# A helical minibinder for valine–tRNA ligase

The target was a segment of valine–tRNA ligase from Enterobacteriaceae, the enzyme that attaches valine to its tRNA.

Target sequence: MELLLRGCSADAERRVNENRGFLQTLARLESITVLPADDKGPVSVTKIIDGAELLIPMAGLINKEDELARLAKEVAKIEGEISRIENKLANEGFVGRAPEAVIAKEREKLEGYAEAKAKLIEQQAVIAAL

Starting binder, 65 residues: SPEMREVARRIRALQAQLRRIERRARRLGGRDPLGIIEQKLDLIADILNTIAFRPGVEARERAAQ

The two are predicted to dock like this:
Amino acid sequence: MELLLRGCSADAERRVNENRGFLQTLARLESITVLPADDKGPVSVTKIIDGAELLIPMAGLINKEDELARLAKEVAKIEGEISRIENKLANEGFVGRAPEAVIAKEREKLEGYAEAKAKLIEQQAVIAAL
Amino acid sequence: SPEMREVARRIRALQAQLRRIERRARRLGGRDPLGIIEQKLDLIADILNTIAFRPGVEARERAAQ
Repeated sequence: MELLLRGCSADAERRVNENRGFLQTLARLESITVLPADDKGPVSVTKIIDGAELLIPMAGLINKEDELARLAKEVAKIEGEISRIENKLANEGFVGRAPEAVIAKEREKLEGYAEAKAKLIEQQAVIAAL
Repeated sequence: SPEMREVARRIRALQAQLRRIERRARRLGGRDPLGIIEQKLDLIADILNTIAFRPGVEARERAAQ
């Protein structure tokens, strides 16, 4: 597994270089590479820490076809949940009889599912570009 | 020194956690690869904070010289 570091301070970069073999052995990394702060880098899983931005390139770690298929199933599941709530809210009998707090909770669920779907679609685009 | 023993204990704990994540990845059989990578990255961040980015790392380096 390859690790990229972006935005390292000079002290952090020095300590990485001084401990490179130990870090790679301990964390089971094939390489640690320090990038310039303005380098976009490859498509990666990222994490920000006080001393740097950490990137693990996704290429070679993710089966593109399998991951796209998994994401498509998750989207379809969420679309089913969205459809169920939309049908509830379109039903005049339900809307006319249900307490306002219950209707508000259904709308809140709908917003949550819509946000989750949008995130999955963004992930599909990222994985498709691999 | 007590400081060096504490860093060593933390490193061993982090390494054990990495092995547990890898075992779970094998049990999942390739499912949720992004989640597994994210968990590994969280742990790698902790290793880097322990070894390269924190005062405890500096103390360990000085003691090793």

The site combined hydrophobic residues from a target helix (Phe22, Leu23, Leu26) and strands (Val45, Leu54, Ile56) with charged ones, including Arg15, Arg28 and Lys47. The binder met it with two helices, chiefly the second.

All structures and effects on binding were computed, and none was tested experimentally. Each variant was built on and compared with the reference, the best design up to that point. Edits always refer to binder residues.

## Helix 2 and the Arg28 edge

Pro33→Tyr + Leu41→Tyr + Phe53→Gly was predicted to weaken binding greatly. The original residues spanned helix 2, touching target Ile62, the strands and Ile49, respectively. The variant could not be placed reliably, so its contacts offered no explanation.

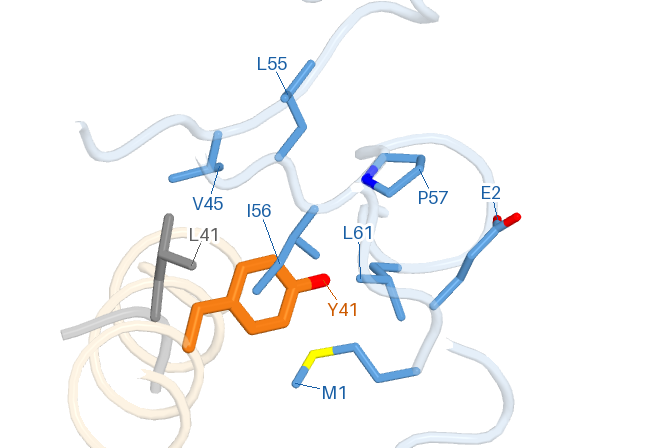
Leu41→Tyr, overlaid on the reference pose, with the old side chain gray, the new one orange and target residues, including Val45, Ile56 and Leu61, blue. In every panel, a dashed line is a polar contact in that particular model; the text follows the consensus of the predictions, so the two can differ.

Glu22→Ala + Ala52→Asp + Phe53→Met was computed to be strongly unfavorable. Binder Asp52 gained a salt bridge to target Arg15, but Ala22 gave up the one to target Arg28, and Met53 kept none of the phenylalanine's packing around target Ala12 and Ile49. The new charge pair apparently could not offset those losses.

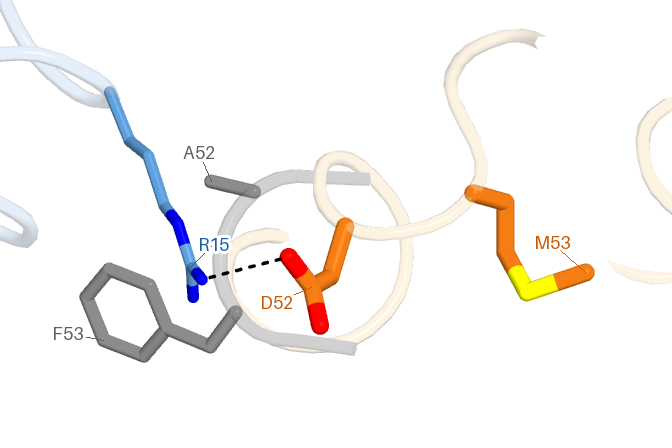
Ala52→Asp + Phe53→Met near target Arg15, with the old binder overlaid on the new pose.

Leu18→Gln + Glu22→Asp + Lys40→Arg was predicted to strengthen binding and became the reference. On helix 1, Gln18 stayed against target Arg28 and added a hydrogen bond to the target's Leu26 backbone, while Asp22 preserved the salt bridge. Binder Arg40 still touched target Met1, although its charge lay near Arg28. An amide may have suited this polar edge better than leucine, but no edit was isolated.

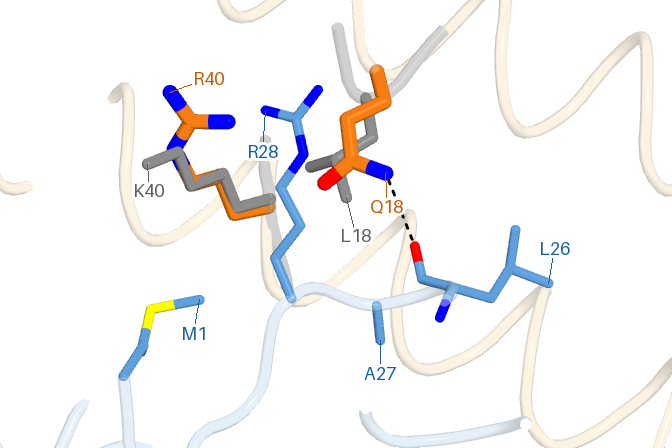
Leu18→Gln + Lys40→Arg beside target Met1, Leu26, Ala27 and Arg28.

## The target's helical face

Ile11→Leu + Leu34→Val + Ile51→Leu was expected to reduce affinity. Position 11 kept its contacts with target Phe22 and Leu26. The shorter Val34 lost target Met58 and Ile127 and only grazed Ile62, while Leu51 lost target Asn19. Reduced packing at both ends of helix 2 was a plausible cause.

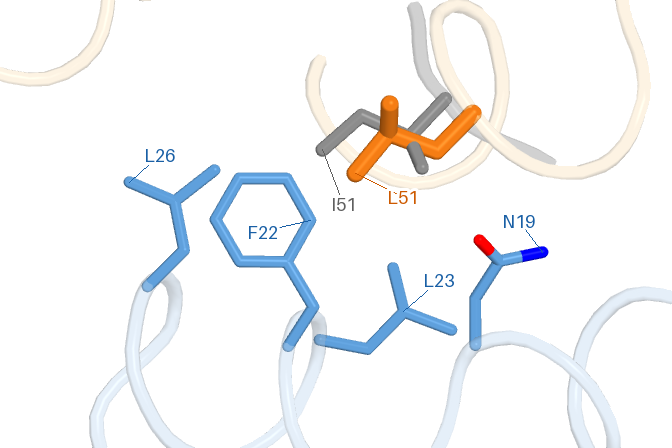
Ile51→Leu beside target Asn19, Phe22, Leu23 and Leu26.

Arg40→Glu + Ala52→Trp + Phe53→Leu was predicted to destabilize the complex severely. The tryptophan reached more of the target, including Cys8 and Ala12, but neighboring Leu53 lost the packing that phenylalanine had made. Binder Glu40 remained on target Met1 with its charge reversed. Extra contact from a large ring did not rescue the combination.

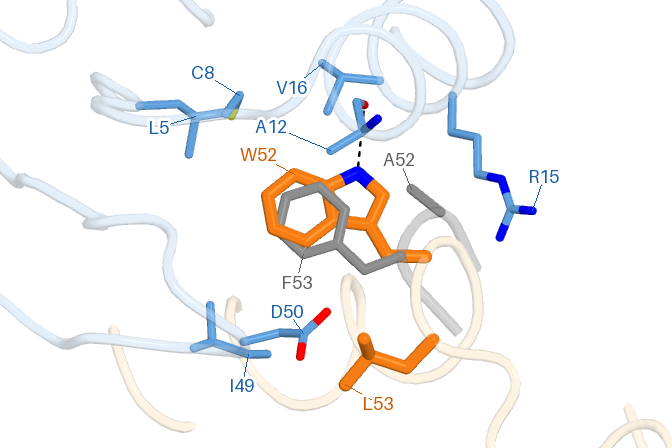
Ala52→Trp + Phe53→Leu near target Cys8, Ala12, Arg15, Val16 and Ile49.

With Gln15→Tyr + Asp32→Asn + Arg40→Ser, the design was predicted to bind more weakly. Tyr15 added packing against target Phe22, Asn32 in the binder's loop hydrogen-bonded to target Arg70, and Ser40 still met target Met1. However, binder Ile11 lost target Phe22 and Leu26, and Gln18 lost its backbone hydrogen bond. The tyrosine may have gained contact at its neighbors' expense.

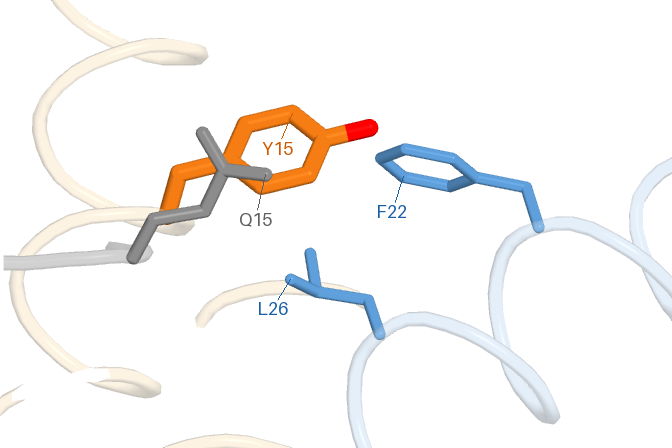
Gln15→Tyr beside target Phe22 and Leu26.

Pro55→Glu was predicted to stabilize the complex and was carried into the reference. Late in helix 2, proline had only brushed target Asp50. Glutamate formed salt bridges with target Arg14 and Arg15, an attraction that presumably outweighed repulsion from the target's nearby Asp11 and Glu18. Removing proline may also have steadied the helix. Elsewhere, binder Leu14, Ile44 and Ile47 gained packing, while Ile11 lost some and Gln18 lost its bond to the target backbone.

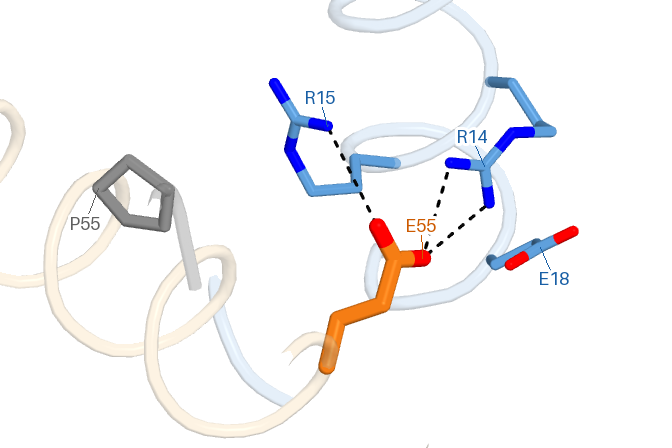
Pro55→Glu near target Arg14, Arg15 and Glu18, with the old binder overlaid on the new pose.

Ala13→Gln left predicted binding essentially unchanged and was not kept. Neither side chain at this helix 1 position made lasting contact with the target.

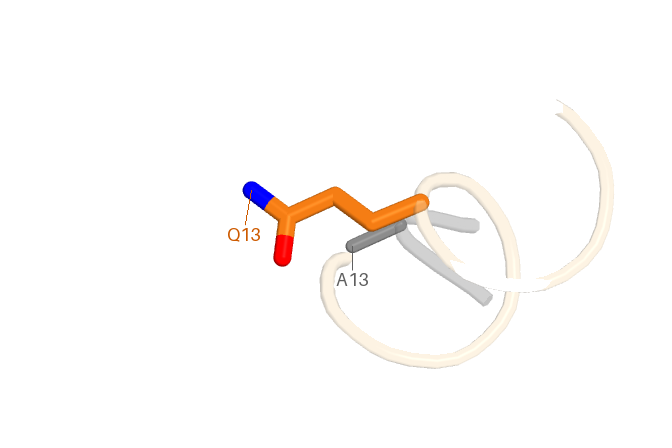
Ala13→Gln, with no target residue close enough to draw.

## The hydrophobic center and its surroundings

Leu34→Thr + Ile37→Phe + Leu48→His was computed to be highly unfavorable. Phe37 retained the isoleucine's partners, but Thr34 lost target Met58, Ile62, Gln123 and Ile127. Binder His48 left target Leu54 for Ala12 and a hydrogen bond with Arg15. Replacing two packed leucines with polar residues probably cost more than that bond returned, though the ring at 37 could also have contributed.

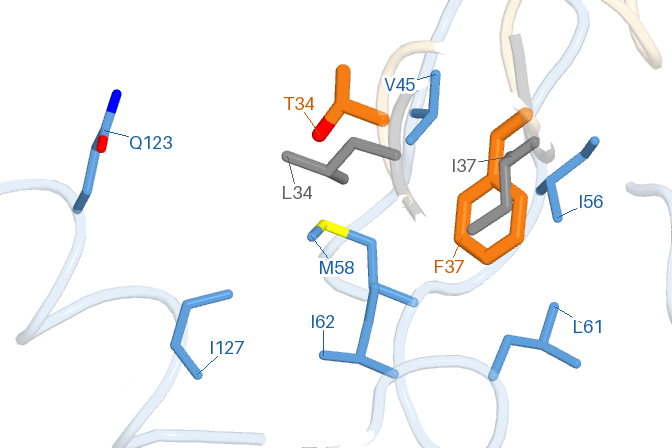
Leu34→Thr + Ile37→Phe among target Val45, Ile56, Met58, Leu61 and Ile62.

Asp22→Glu + Asp42→Tyr + Ala52→Leu was expected to reduce affinity sharply. Glu22 maintained the salt bridge to target Arg28, whereas Tyr42 could only lie against target Lys47, where aspartate had paired with the charge. Leu52 reached target Val16, yet binder Ile11, Leu14 and Ile44 each lost packing. The missing charge, the bulk at 52 or both may have been responsible.

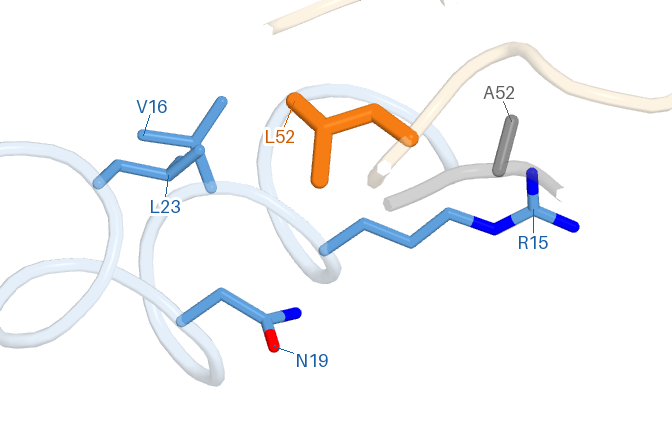
Ala52→Leu near target Arg15, Val16, Asn19 and Leu23.

For Leu14→Lys + Ile37→Ser + Arg40→Lys, the prediction was much weaker binding. No dependable pose emerged. In the reference, Leu14 had touched target Leu26, and Ile37 had nestled among target Val45, Ile56, Leu61 and Ile62. Losing these hydrophobic side chains seemed a likelier cause than restoring the starting lysine at 40.

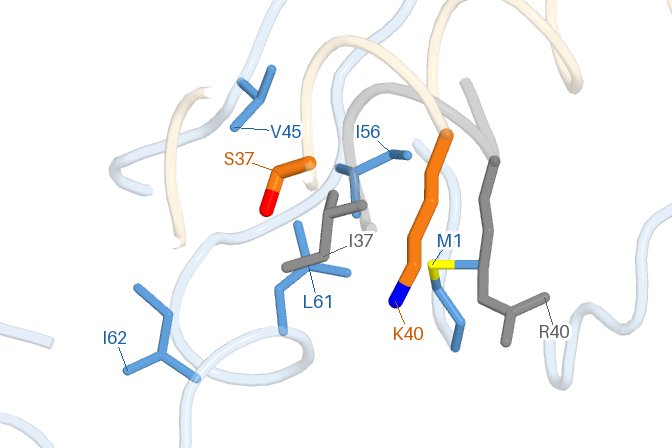
Ile37→Ser + Arg40→Lys with target Met1, Val45, Ile56, Leu61 and Ile62.

Pro2→Ser was computed to be neutral, and the reference stood. At the beginning of helix 1, neither residue engaged the target steadily.

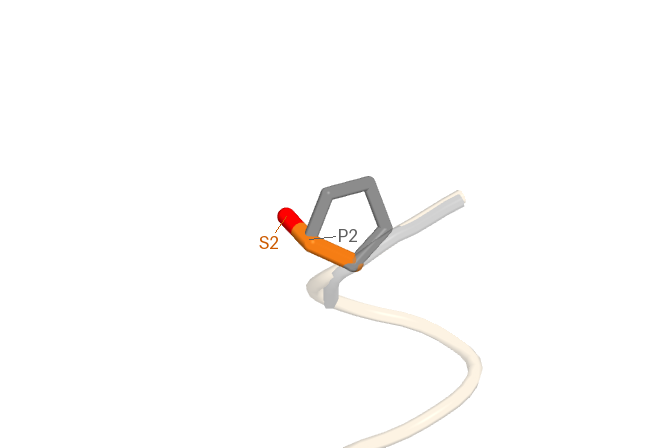
Pro2→Ser, with no target residue within drawing distance.

Ile11→Tyr + Leu41→Phe + Ile51→Gln was predicted to weaken binding substantially. Tyr11 and Phe41 kept their predecessors' partners, while Gln51 exchanged packing on target Phe22 for a hydrogen bond to Asn19. Binder Leu14 and Gln15 both lost target Leu26, suggesting that the larger rings or the polar replacement had disturbed the fit.

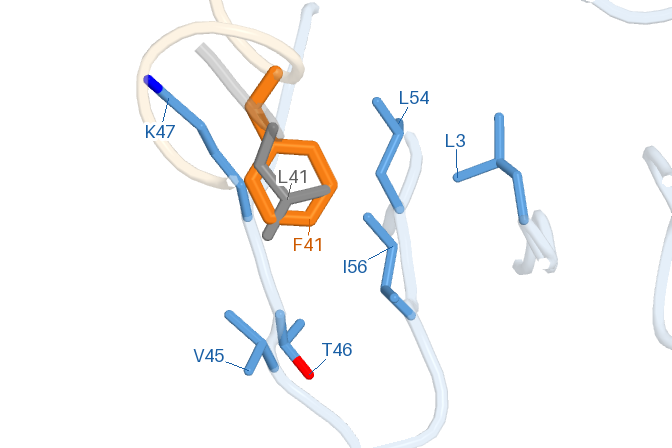
Leu41→Phe against target Val45, Thr46, Lys47, Leu54 and Ile56.

On its own, Ile44→Tyr was predicted to destabilize the complex. In the middle of helix 2, tyrosine kept target Leu3, Ala27 and Leu29 and also reached Met1 and Ile56. Despite further gains elsewhere, binder Leu34 lost target Ile62 and binder Ile47 lost target Phe22. This nonpolar patch seemed to suit a compact aliphatic side chain better than a large ring with a hydroxyl.

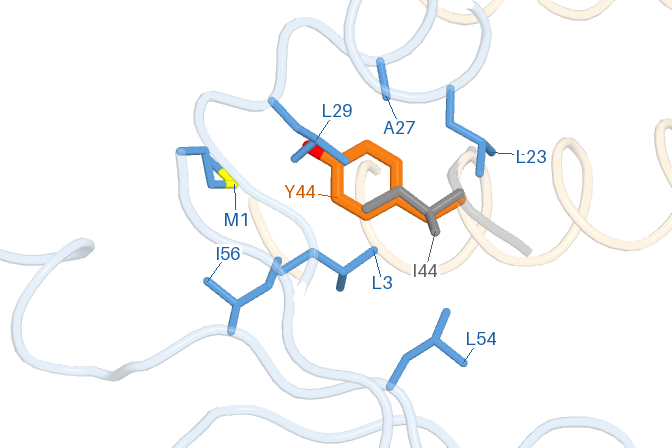
Ile44→Tyr among target Met1, Leu3, Ala27, Leu29 and Ile56.

## The target's strands and adjoining loops

Asn49→Ser made no appreciable difference to expected affinity and was dropped. The asparagine, on helix 2, had merely skimmed target Ile49 and Asp50, so little was lost when serine made no steady contact.

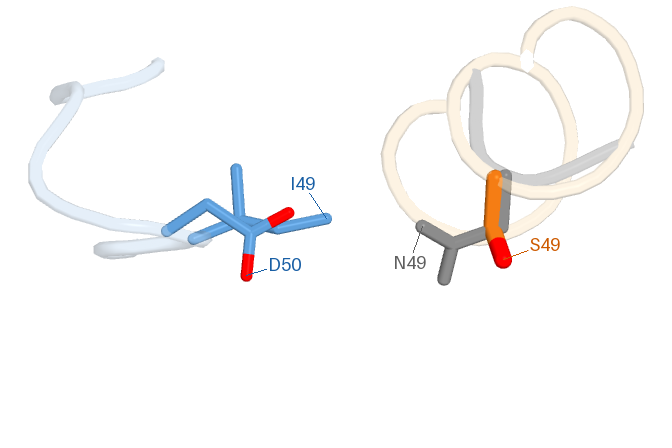
Asn49→Ser near target Ile49 and Asp50.

The variant Pro33→Ser + Leu41→Tyr + Glu55→Gln was predicted to bind far more weakly. Tyr41 made hydrogen bonds to the backbone of the target's strands, but Ser33 lost target Ile62 and Glu67, and binder Leu34 came away from target Met58 and Ile62. Gln55 replaced the salt bridges with a hydrogen bond to target Arg15. Lost packing and lost charge could both have mattered.

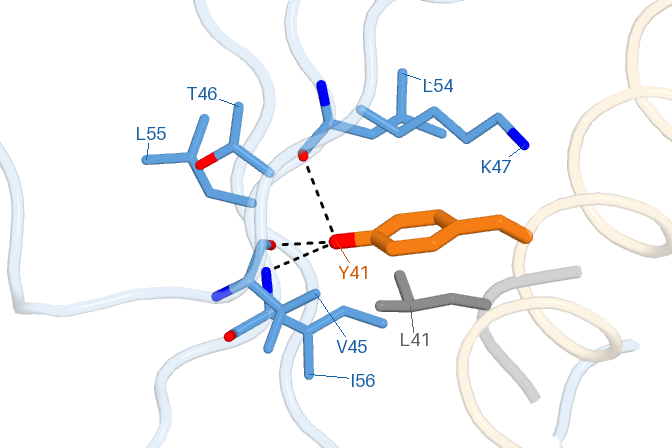
Leu41→Tyr against target Val45, Lys47, Leu54 and Ile56.

Arg40→Lys + Leu41→Val + Asp42→Asn was predicted to bind about as tightly as the reference, which was retained. Val41 still touched target Val45, Lys47 and Ile56, though no longer Thr46 or Leu54. Asn42 held target Lys47 by a hydrogen bond in place of the salt bridge, and Lys40 added one to the target's Ala27 backbone. These modest gains and losses may have balanced.

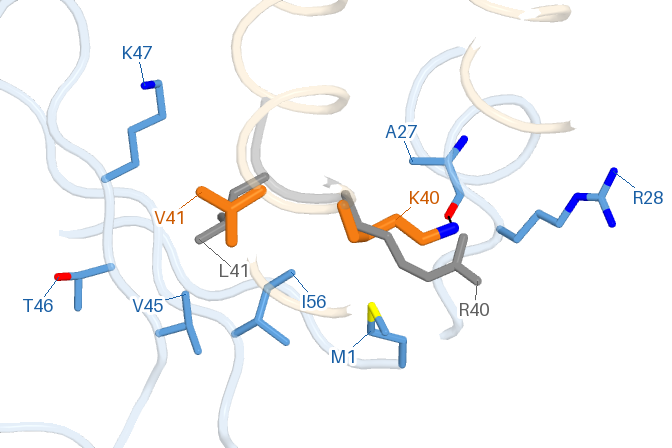
Arg40→Lys + Leu41→Val near target Met1, Ala27, Val45, Lys47 and Ile56.

Leu34→Met had little computed effect and was not adopted. Methionine kept target Met58 and Ile62, exchanging Gln123 and Ile127 for Val45. Unlike valine and threonine, it apparently had the hydrophobic reach to stand in for leucine.

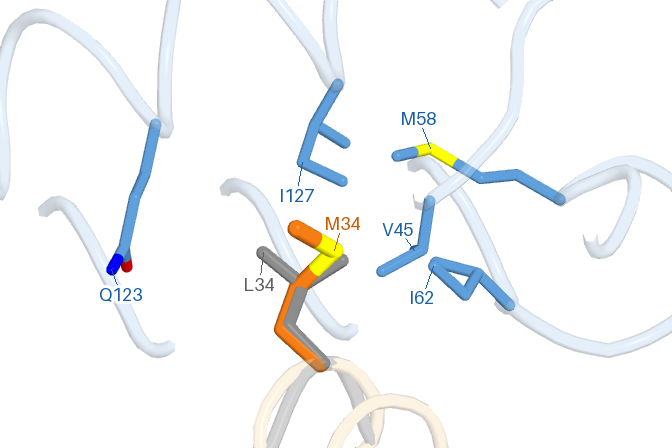
Leu34→Met among target Val45, Met58, Ile62, Gln123 and Ile127.

## The whole interface

The best design carried Leu18→Gln + Glu22→Asp + Lys40→Arg + Pro55→Glu. It was predicted to bind more tightly than the start, with a confidently modeled interface.

Final sequence: SPEMREVARRIRALQAQQRRIDRRARRLGGRDPLGIIEQRLDLIADILNTIAFREGVEARERAAQ

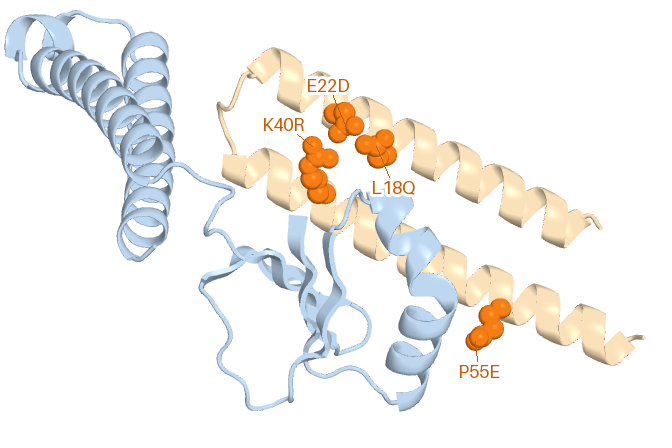
The final complex, with the target pale blue, the binder pale orange and side chains that differ from the start as orange spheres.

The predictions favored an aliphatic stripe along binder helix 2. Pro33, Leu34 and Ile37 gathered around target Ile62, Leu41, Ile44 and Leu48 met the strands, and Ile47 and Ile51 faced the target helix, supported by Ile11 and Leu14 from helix 1. Methionine at 34 was tolerated, as was valine at 41 alongside two conservative edits.

Around that stripe, the predictions favored complementary polar groups: binder Gln18 and Asp22 at target Arg28, Asp42 or a hydrogen-bonding substitute at target Lys47, and Glu55 at target Arg14 and Arg15. Glu55 was the only gain traced to a single edit.

They disfavored tyrosine at binder position 44. Aromatic rings at 41, larger replacements for Ala52, removal of Phe53, and polar residues within the stripe also accompanied weaker predicted binding, though always together with other edits. Added bulk or a new hydrogen bond seldom helped when established packing was lost.